# Edits to a minibinder against Desulfuromonadales RecX

Target, the regulatory protein RecX: MAPRTDAWSSALRLLSRREYSEAMLRERLQRKGFDSDQIEHALERCRSYNYVNDERFARIRARQLLASGRAVGPALMADLRHQRIGDSIARKAINDLEEEFSQAEILKDLCQRRFPDFDFQTADDRSRRRVFNYLRRRGFASAVLFQYFSEER

Starting binder: SELIDRIDDLVDELEELLVEYKKAAKKAKNPEVKDELEDIAWDISETIDDLNDILRELSREERRRR

Backbone model:
Amino acid sequence: MAPRTDAWSSALRLLSRREYSEAMLRERLQRKGFDSDQIEHALERCRSYNYVNDERFARIRARQLLASGRAVGPALMADLRHQRIGDSIARKAINDLEEEFSQAEILKDLCQRRFPDFDFQTADDRSRRRVFNYLRRRGFASAVLFQYFSEER
Amino acid sequence: SELIDRIDDLVDELEELLVEYKKAAKKAKNPEVKDELEDIAWDISETIDDLNDILRELSREERRRR
Repeated sequence: MAPRTDAWSSALRLLSRREYSEAMLRERLQRKGFDSDQIEHALERCRSYNYVNDERFARIRARQLLASGRAVGPALMADLRHQRIGDSIARKAINDLEEEFSQAEILKDLCQRRFPDFDFQTADDRSRRRVFNYLRRRGFASAVLFQYFSEER
Repeated sequence: SELIDRIDDLVDELEELLVEYKKAAKKAKNPEVKDELEDIAWDISETIDDLNDILRELSREERRRR
């Protein structure tokens, strides 16, 4: 497929659909076939209009992941690294949000939404393993899971 | 590479769909419908992330063969 008319128009379309770190936006524009000069010029314009900002991206994405329970703890840091956010920016965003979010509360809300009929005490081993694997992938520590399901309800 | 281009196009389509599902979830008045739409949007977002991982790996392999 031929690239779009210019990298600036492509960058605006991408940013209108979802948040991007600058590195991820650069990667998407590269895949669309623009050369380095076109890409860097478009990114400079994005920065000048504050359409891309890694500190803002990290805070917004981390908050969304925590509020939904999609990533906590180590998985949250891994997600931000995956989005090509530098470690210091990512760590600061996560630290700023830790006072606002509790893993226990996030876990409770997530289980009520995704596993409303799951009862740890009566579930078979296959169901327990499926639920634990799901939660572990999102970054919940085993200790947090065992405590939550021991207290249950 | 033809496969990379096709997957990248699929990512574009999924991102547009993600916008539509997020918009629908914000408008939903029934809490059960809202939750379902948010779950679908979440699954779409995870799929986009997986496809971007695949694209990164395929692009890396293509550069190595040159």

All structures and binding effects described here come from computation, not experiment.

## Mutant 1: methionine in place of Ile4, glutamate in place of Asp8, isoleucine in place of Asp53

In the starting binder, the first parent, Asp8 on helix 1 forms salt bridges with target Arg28 and Arg31, while Ile4 makes no lasting contact. Asp53 on helix 2 hydrogen-bonds to target His82. The mutant is predicted to bind far worse and cannot be placed reliably. Isoleucine cannot supply the hydrogen bond, and glutamate may overreach, but the effects are inseparable.

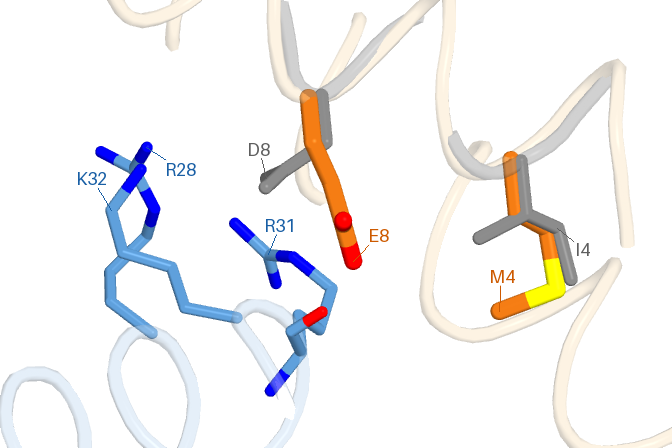
The Glu8 and Met4 edits, overlaid on the parent's pose near Arg28, Arg31 and Lys32, with old side chains gray, new ones orange and target residues blue. Only one of the repeated predictions is pictured each time, with dashes for its possible hydrogen bonds; the description keeps to bonds found in a majority of the models.

## Mutant 2: asparagine in place of Asp12, isoleucine in place of Glu16, glutamine in place of Asn52

Binder Asp12 pairs with target Arg17, Arg28 and Lys32; Glu16 rests against Arg17, and Asn52 hydrogen-bonds to Arg31. Predicted binding is much worse, with no dependable pose. Neutralizing Asp12 amid these positive charges is a plausible cause, though not an isolated one.

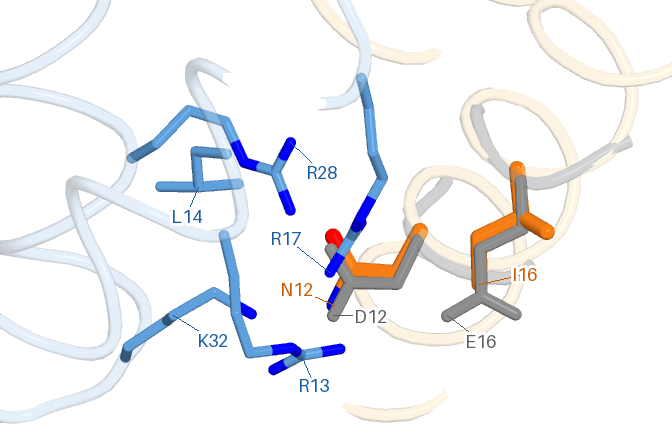
The Asn12 and Ile16 edits, overlaid on the parent's pose near target Arg17, Arg28 and Lys32.

## Mutant 3: histidine in place of Glu46, glutamine in place of Leu55

On helix 2, Glu46 forms a salt bridge with target Arg138, and Leu55 lies against target Arg31. This mutant is predicted to bind worse. Its placement is uncertain, and either the lost charge or the lost nonpolar contact could be responsible.

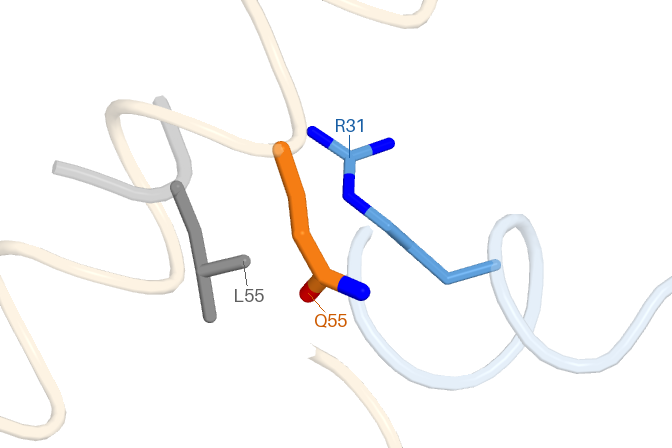
The Gln55 edit beside target Arg31.

## Mutant 4: glutamine in place of Glu15

Binder Glu15 pairs with target Arg17 and Arg28, packs against Arg18 and hydrogen-bonds to Tyr20. With this edit alone, the binder is predicted to bind far worse. No reliable pose emerges. Glutamine preserves size and can still hydrogen-bond, so the negative charge is probably what matters.

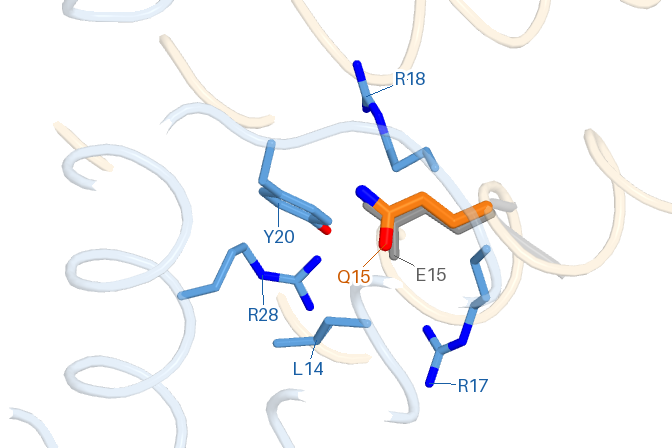
The Gln15 edit, overlaid on the parent's pose among target Arg17, Arg18, Tyr20 and Arg28.

## Mutant 5: glutamate in place of Val11

Val11, on helix 1, only grazes target Arg28. Predicted binding is essentially unchanged, and the parent stays. Glu11 forms salt bridges with target Arg28 and Arg31, but binder Asp8 already engages both, so another acid may add little.

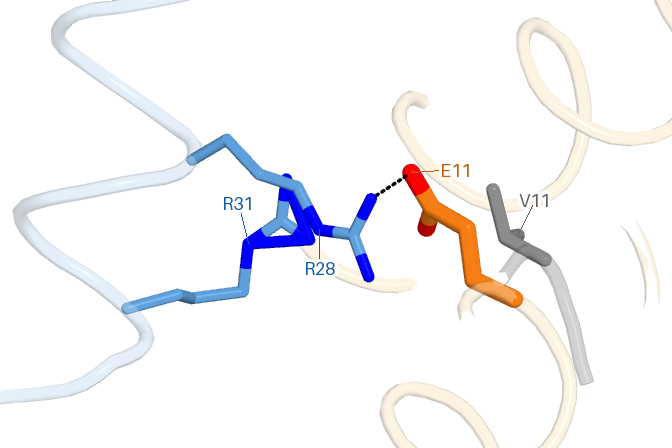
The Glu11 edit beside target Arg28 and Arg31.

## Mutant 6: isoleucine in place of Asp9, glycine in place of Glu15, aspartate in place of Glu16

Binder Asp9 has no persistent contact, whereas Glu15 and Glu16 both meet target Arg17. The result is predicted to bind much worse and lacks a trustworthy pose. Losing the Glu15 charge could suffice, as in mutant 4, and glycine also tends to destabilize helices.

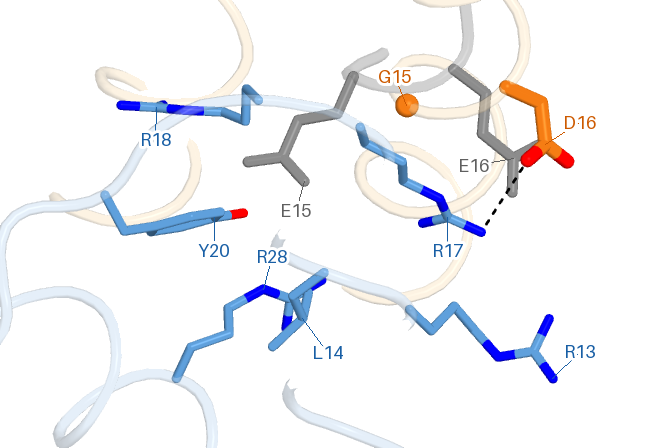
The Gly15 and Asp16 edits near target Arg17, Arg18, Tyr20 and Arg28.

## Mutant 7: glutamate in place of Trp42, glutamate in place of Asp49

On helix 2, Trp42 lies against target Arg70. Asp49 pairs with target Arg18 and Arg61 but sits near the like-charged Asp79. Far worse binding is predicted, with no settled placement. Glutamate may be a poor substitute for the broad indole ring, though the edit at 49 could contribute.

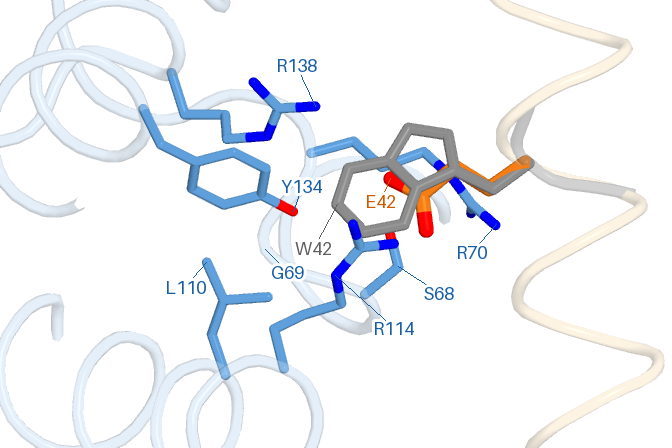
The Glu42 edit, overlaid on the parent's pose near target Ser68, Arg70, Arg114 and Arg138.

## Mutant 8: asparagine in place of Asp49

Here the acid lying between target Arg18, Arg61 and Asp79 is changed alone. The mutant is predicted to bind better and becomes the parent. Binder Asn49 and Ser45 now hydrogen-bond to target Arg18, and binder Glu46 pairs with Arg61. The amide probably relieves repulsion from Asp79 while neighbors take over the arginines.

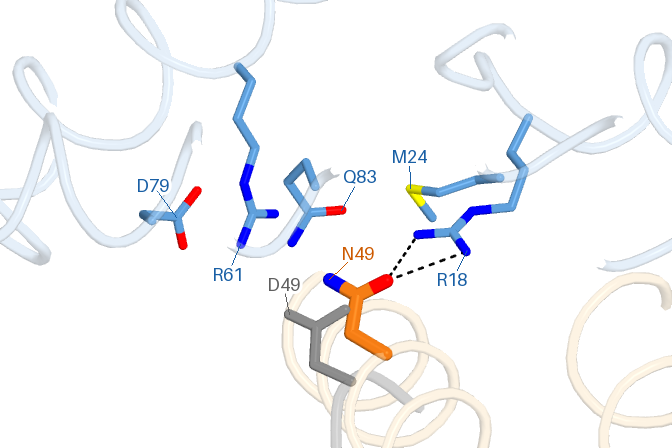
The Asn49 edit among target Arg18, Arg61, Asp79 and Gln83.

## Mutant 9: glutamine in place of Asp5, asparagine in place of Asp35

Neither binder aspartate, one on each helix, contacts the target consistently. The pair of edits is predicted to bind better and is carried forward. Gln5 just brushes target Arg31, and Asn35 has no stable partner, so their own contacts do not explain the gain. Elsewhere, binder Asp8 picks up target Lys32, and binder Asp39 pairs with Arg114.

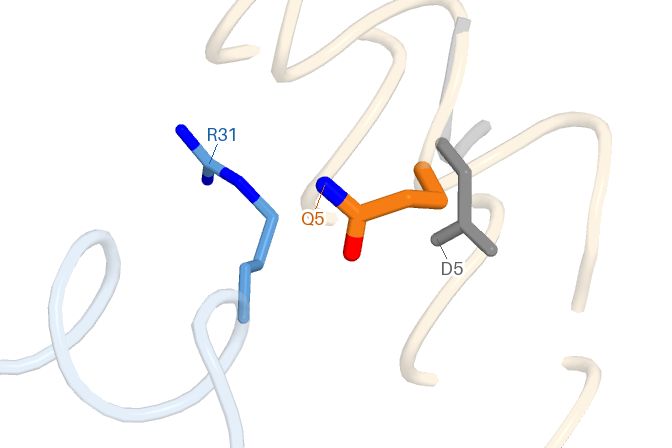
The Gln5 edit near target Arg31.

## Mutant 10: leucine in place of Asp8

In this parent, Asp8 forms salt bridges with target Arg28, Arg31 and Lys32. The leucine mutant is predicted to bind far worse, and its pose is unresolved. A hydrocarbon cannot balance these charges. Mutant 1, which keeps the charge, leaves open whether length also matters.

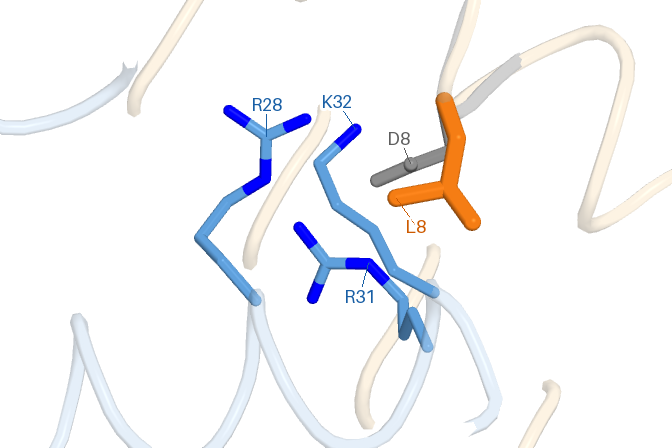
The Leu8 edit, overlaid on the parent's pose near target Arg28, Arg31 and Lys32.

## Mutant 11: isoleucine in place of Trp42

Binder Trp42 now nestles against target Arg61, Leu65 and Arg70. Predicted binding becomes much worse, leaving no credible pose. Hydrophobicity alone seems insufficient: like glutamate, isoleucine lacks the large aromatic face that suits arginine side chains.

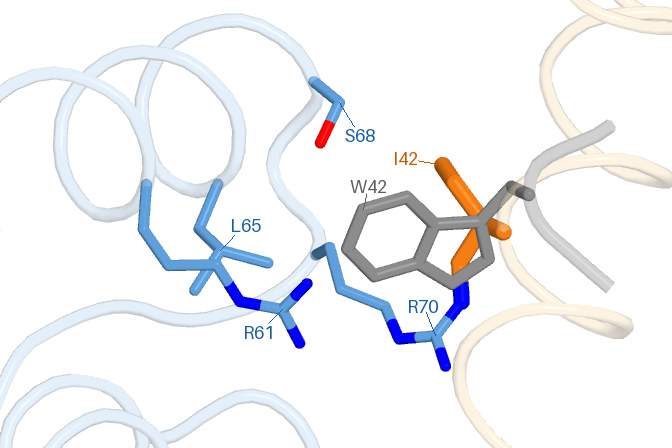
The Ile42 edit near target Arg61, Leu65, Ser68 and Arg70.

## Mutant 12: glycine in place of Asp53

Binder Asp53 hydrogen-bonds to target His82. Without its side chain, the design is predicted to bind far worse. Gly53 makes no lasting contact, and binder Trp42 loses target Arg61. The missing hydrogen bond and a more flexible helix may both contribute.

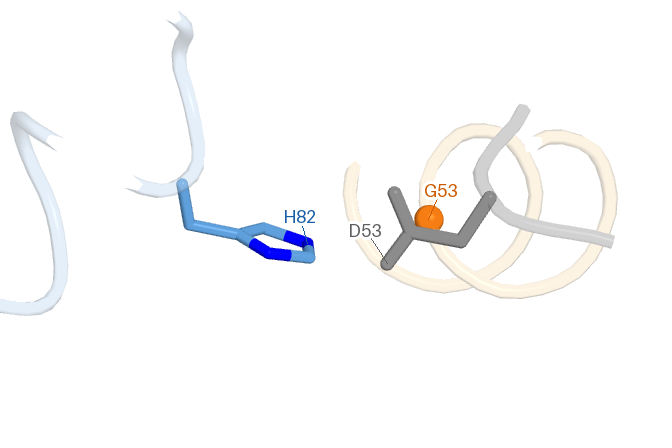
The Gly53 edit opposite target His82.

## Mutant 13: leucine in place of Glu16, alanine in place of Leu55

Binder Glu16 packs and pairs with target Arg17, and Leu55 touches Arg31. This combination is predicted to bind better, making it the new parent. Both replacements still pack against their arginines. Binder Trp42 gains target Gln64, while Asp39 loses its salt bridge to Arg114. A small shift in fit may help, but neither edit can be credited alone.

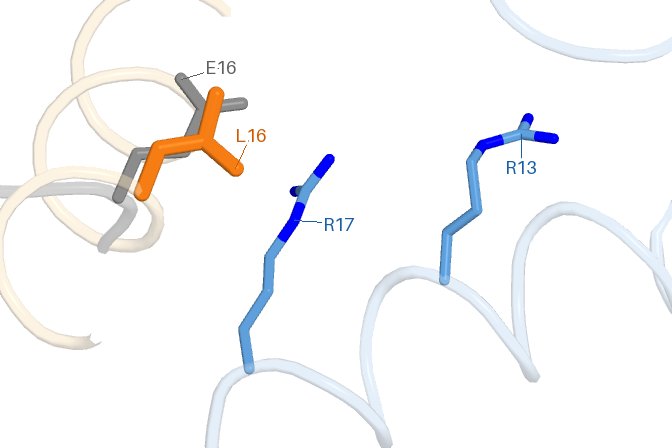
The Leu16 edit near target Arg13 and Arg17.

## Mutant 14: asparagine in place of Asp12, arginine in place of Asn49

Binder Asp12 still pairs with target Arg17, Arg28 and Lys32, and Asn49 hydrogen-bonds to Arg18. The mutant is predicted to bind much worse and has no reliable placement. Asn12 recurs from mutant 2, suggesting that this charge matters, although arginine at 49 may also repel target Arg18 and Arg61.

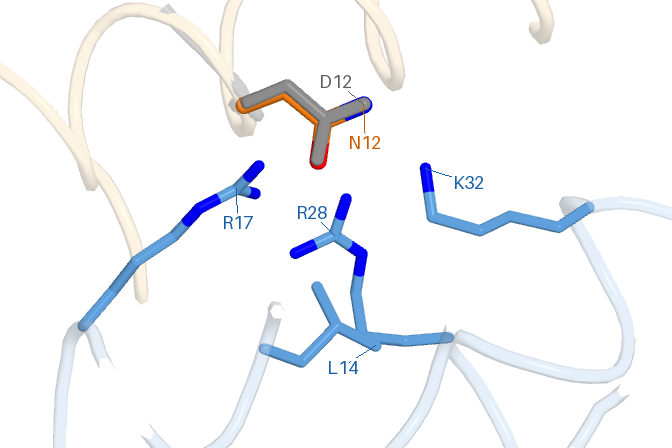
The Asn12 edit, overlaid on the parent's pose near target Arg17, Arg28 and Lys32.

## Mutant 15: glutamate in place of Leu16, aspartate in place of Ser45, glutamate in place of Ser59

Binder Leu16 rests on target Arg17, Ser45 hydrogen-bonds to Arg18, and Ser59 has no regular partner. Better binding is predicted, and all three edits pass into the parent. The restored Glu16 pairs with target Arg17, Asp45 with Arg18 and Arg61, and Glu59 with Arg31. Binder Asp43 also gains target Arg70. Together these salt bridges probably outweigh Asp45's proximity to target Asp79 and the lost links from binder Asp8 to Arg31, Glu46 to Arg61 and Asn49 to Arg18.

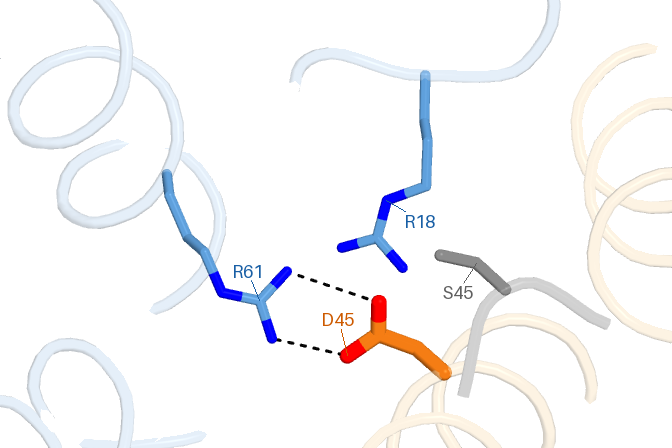
The Asp45 edit beside target Arg18 and Arg61.

## Mutant 16: tyrosine in place of Asp43, glutamine in place of Ile48, glycine in place of Asn49

Along helix 2, Asp43 pairs with target Arg70, Ile48 skims Arg18, and Asn49 now hydrogen-bonds to Gln83. The edited binder is predicted to bind far worse, with its position undetermined. Lost polar contacts or a glycine-weakened helix could account for this.

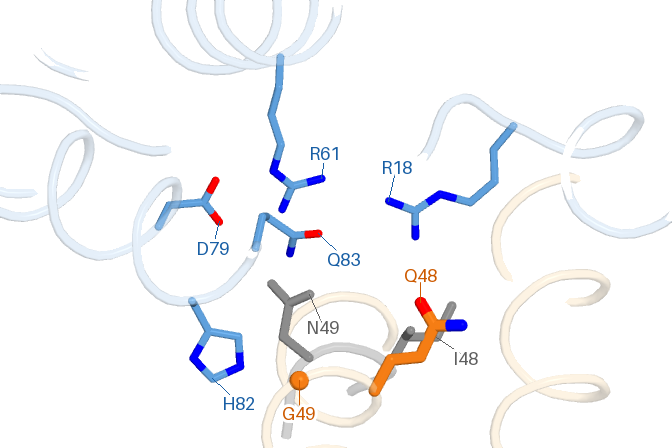
The Gly49 and Gln48 edits near target Arg18, Arg61, Asp79 and Gln83.

## Mutant 17: tryptophan in place of Ile4, isoleucine in place of Asp53, leucine in place of Glu59

Binder Ile4 and Glu59 both touch target Arg31, the latter through a salt bridge, and Asp53 hydrogen-bonds to His82. Much worse binding is predicted. Trp4 and Ile53 pack against Arg31 and His82 respectively, but Leu59 scarcely reaches Arg31. Packing apparently cannot replace the polar bonds, consistent with mutants 1 and 12, which also lack Asp53.

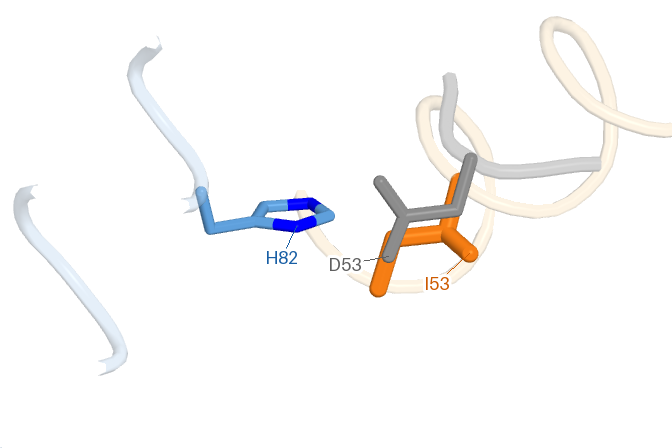
The Ile53 edit beside target His82.

## The resulting design

Mutant 15 is the best overall and is predicted to bind far better than the start, with a confidently modelled interface. It carries Gln5, Asn35, Asp45, Asn49, Ala55 and Glu59.

Final binder: SELIQRIDDLVDELEELLVEYKKAAKKAKNPEVKNELEDIAWDIDETINDLNDIARELEREERRRR

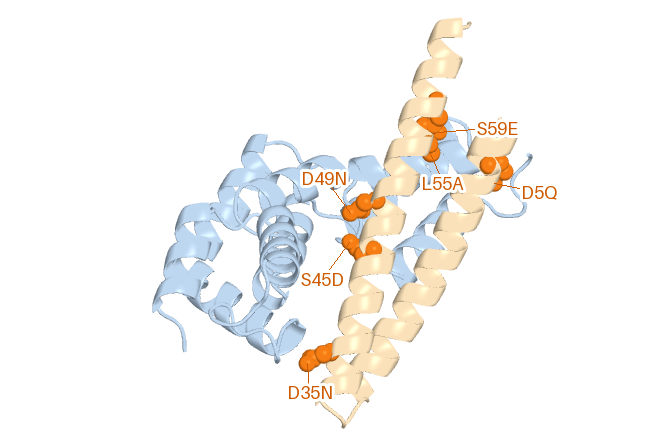
The final complex, with the target pale blue, the binder pale orange and side chains that differ from the start as orange spheres.

## What the predictions favor

Against this arginine-rich surface, the predictions favor well-placed acids. On binder helix 1, Asp8 and Glu15, and probably Asp12, anchor the target patch formed by Arg17, Arg28 and Lys32. Helix 2 needs the large aromatic Trp42 against target Gln64, Leu65, Ser68 and Arg70, and a hydrogen-bonding Asp53 at His82. Acids at binder positions 16, 45 and 59 are favored as a group.

More negative charge is not always better: binder position 49, near target Asp79, prefers neutral asparagine to aspartate, and an acid at 11 brings no clear gain. The predictions argue against neutralizing the helix 1 anchors, shrinking Trp42, or replacing polar contacts with glycine, and against losing the hydrogen bond to His82.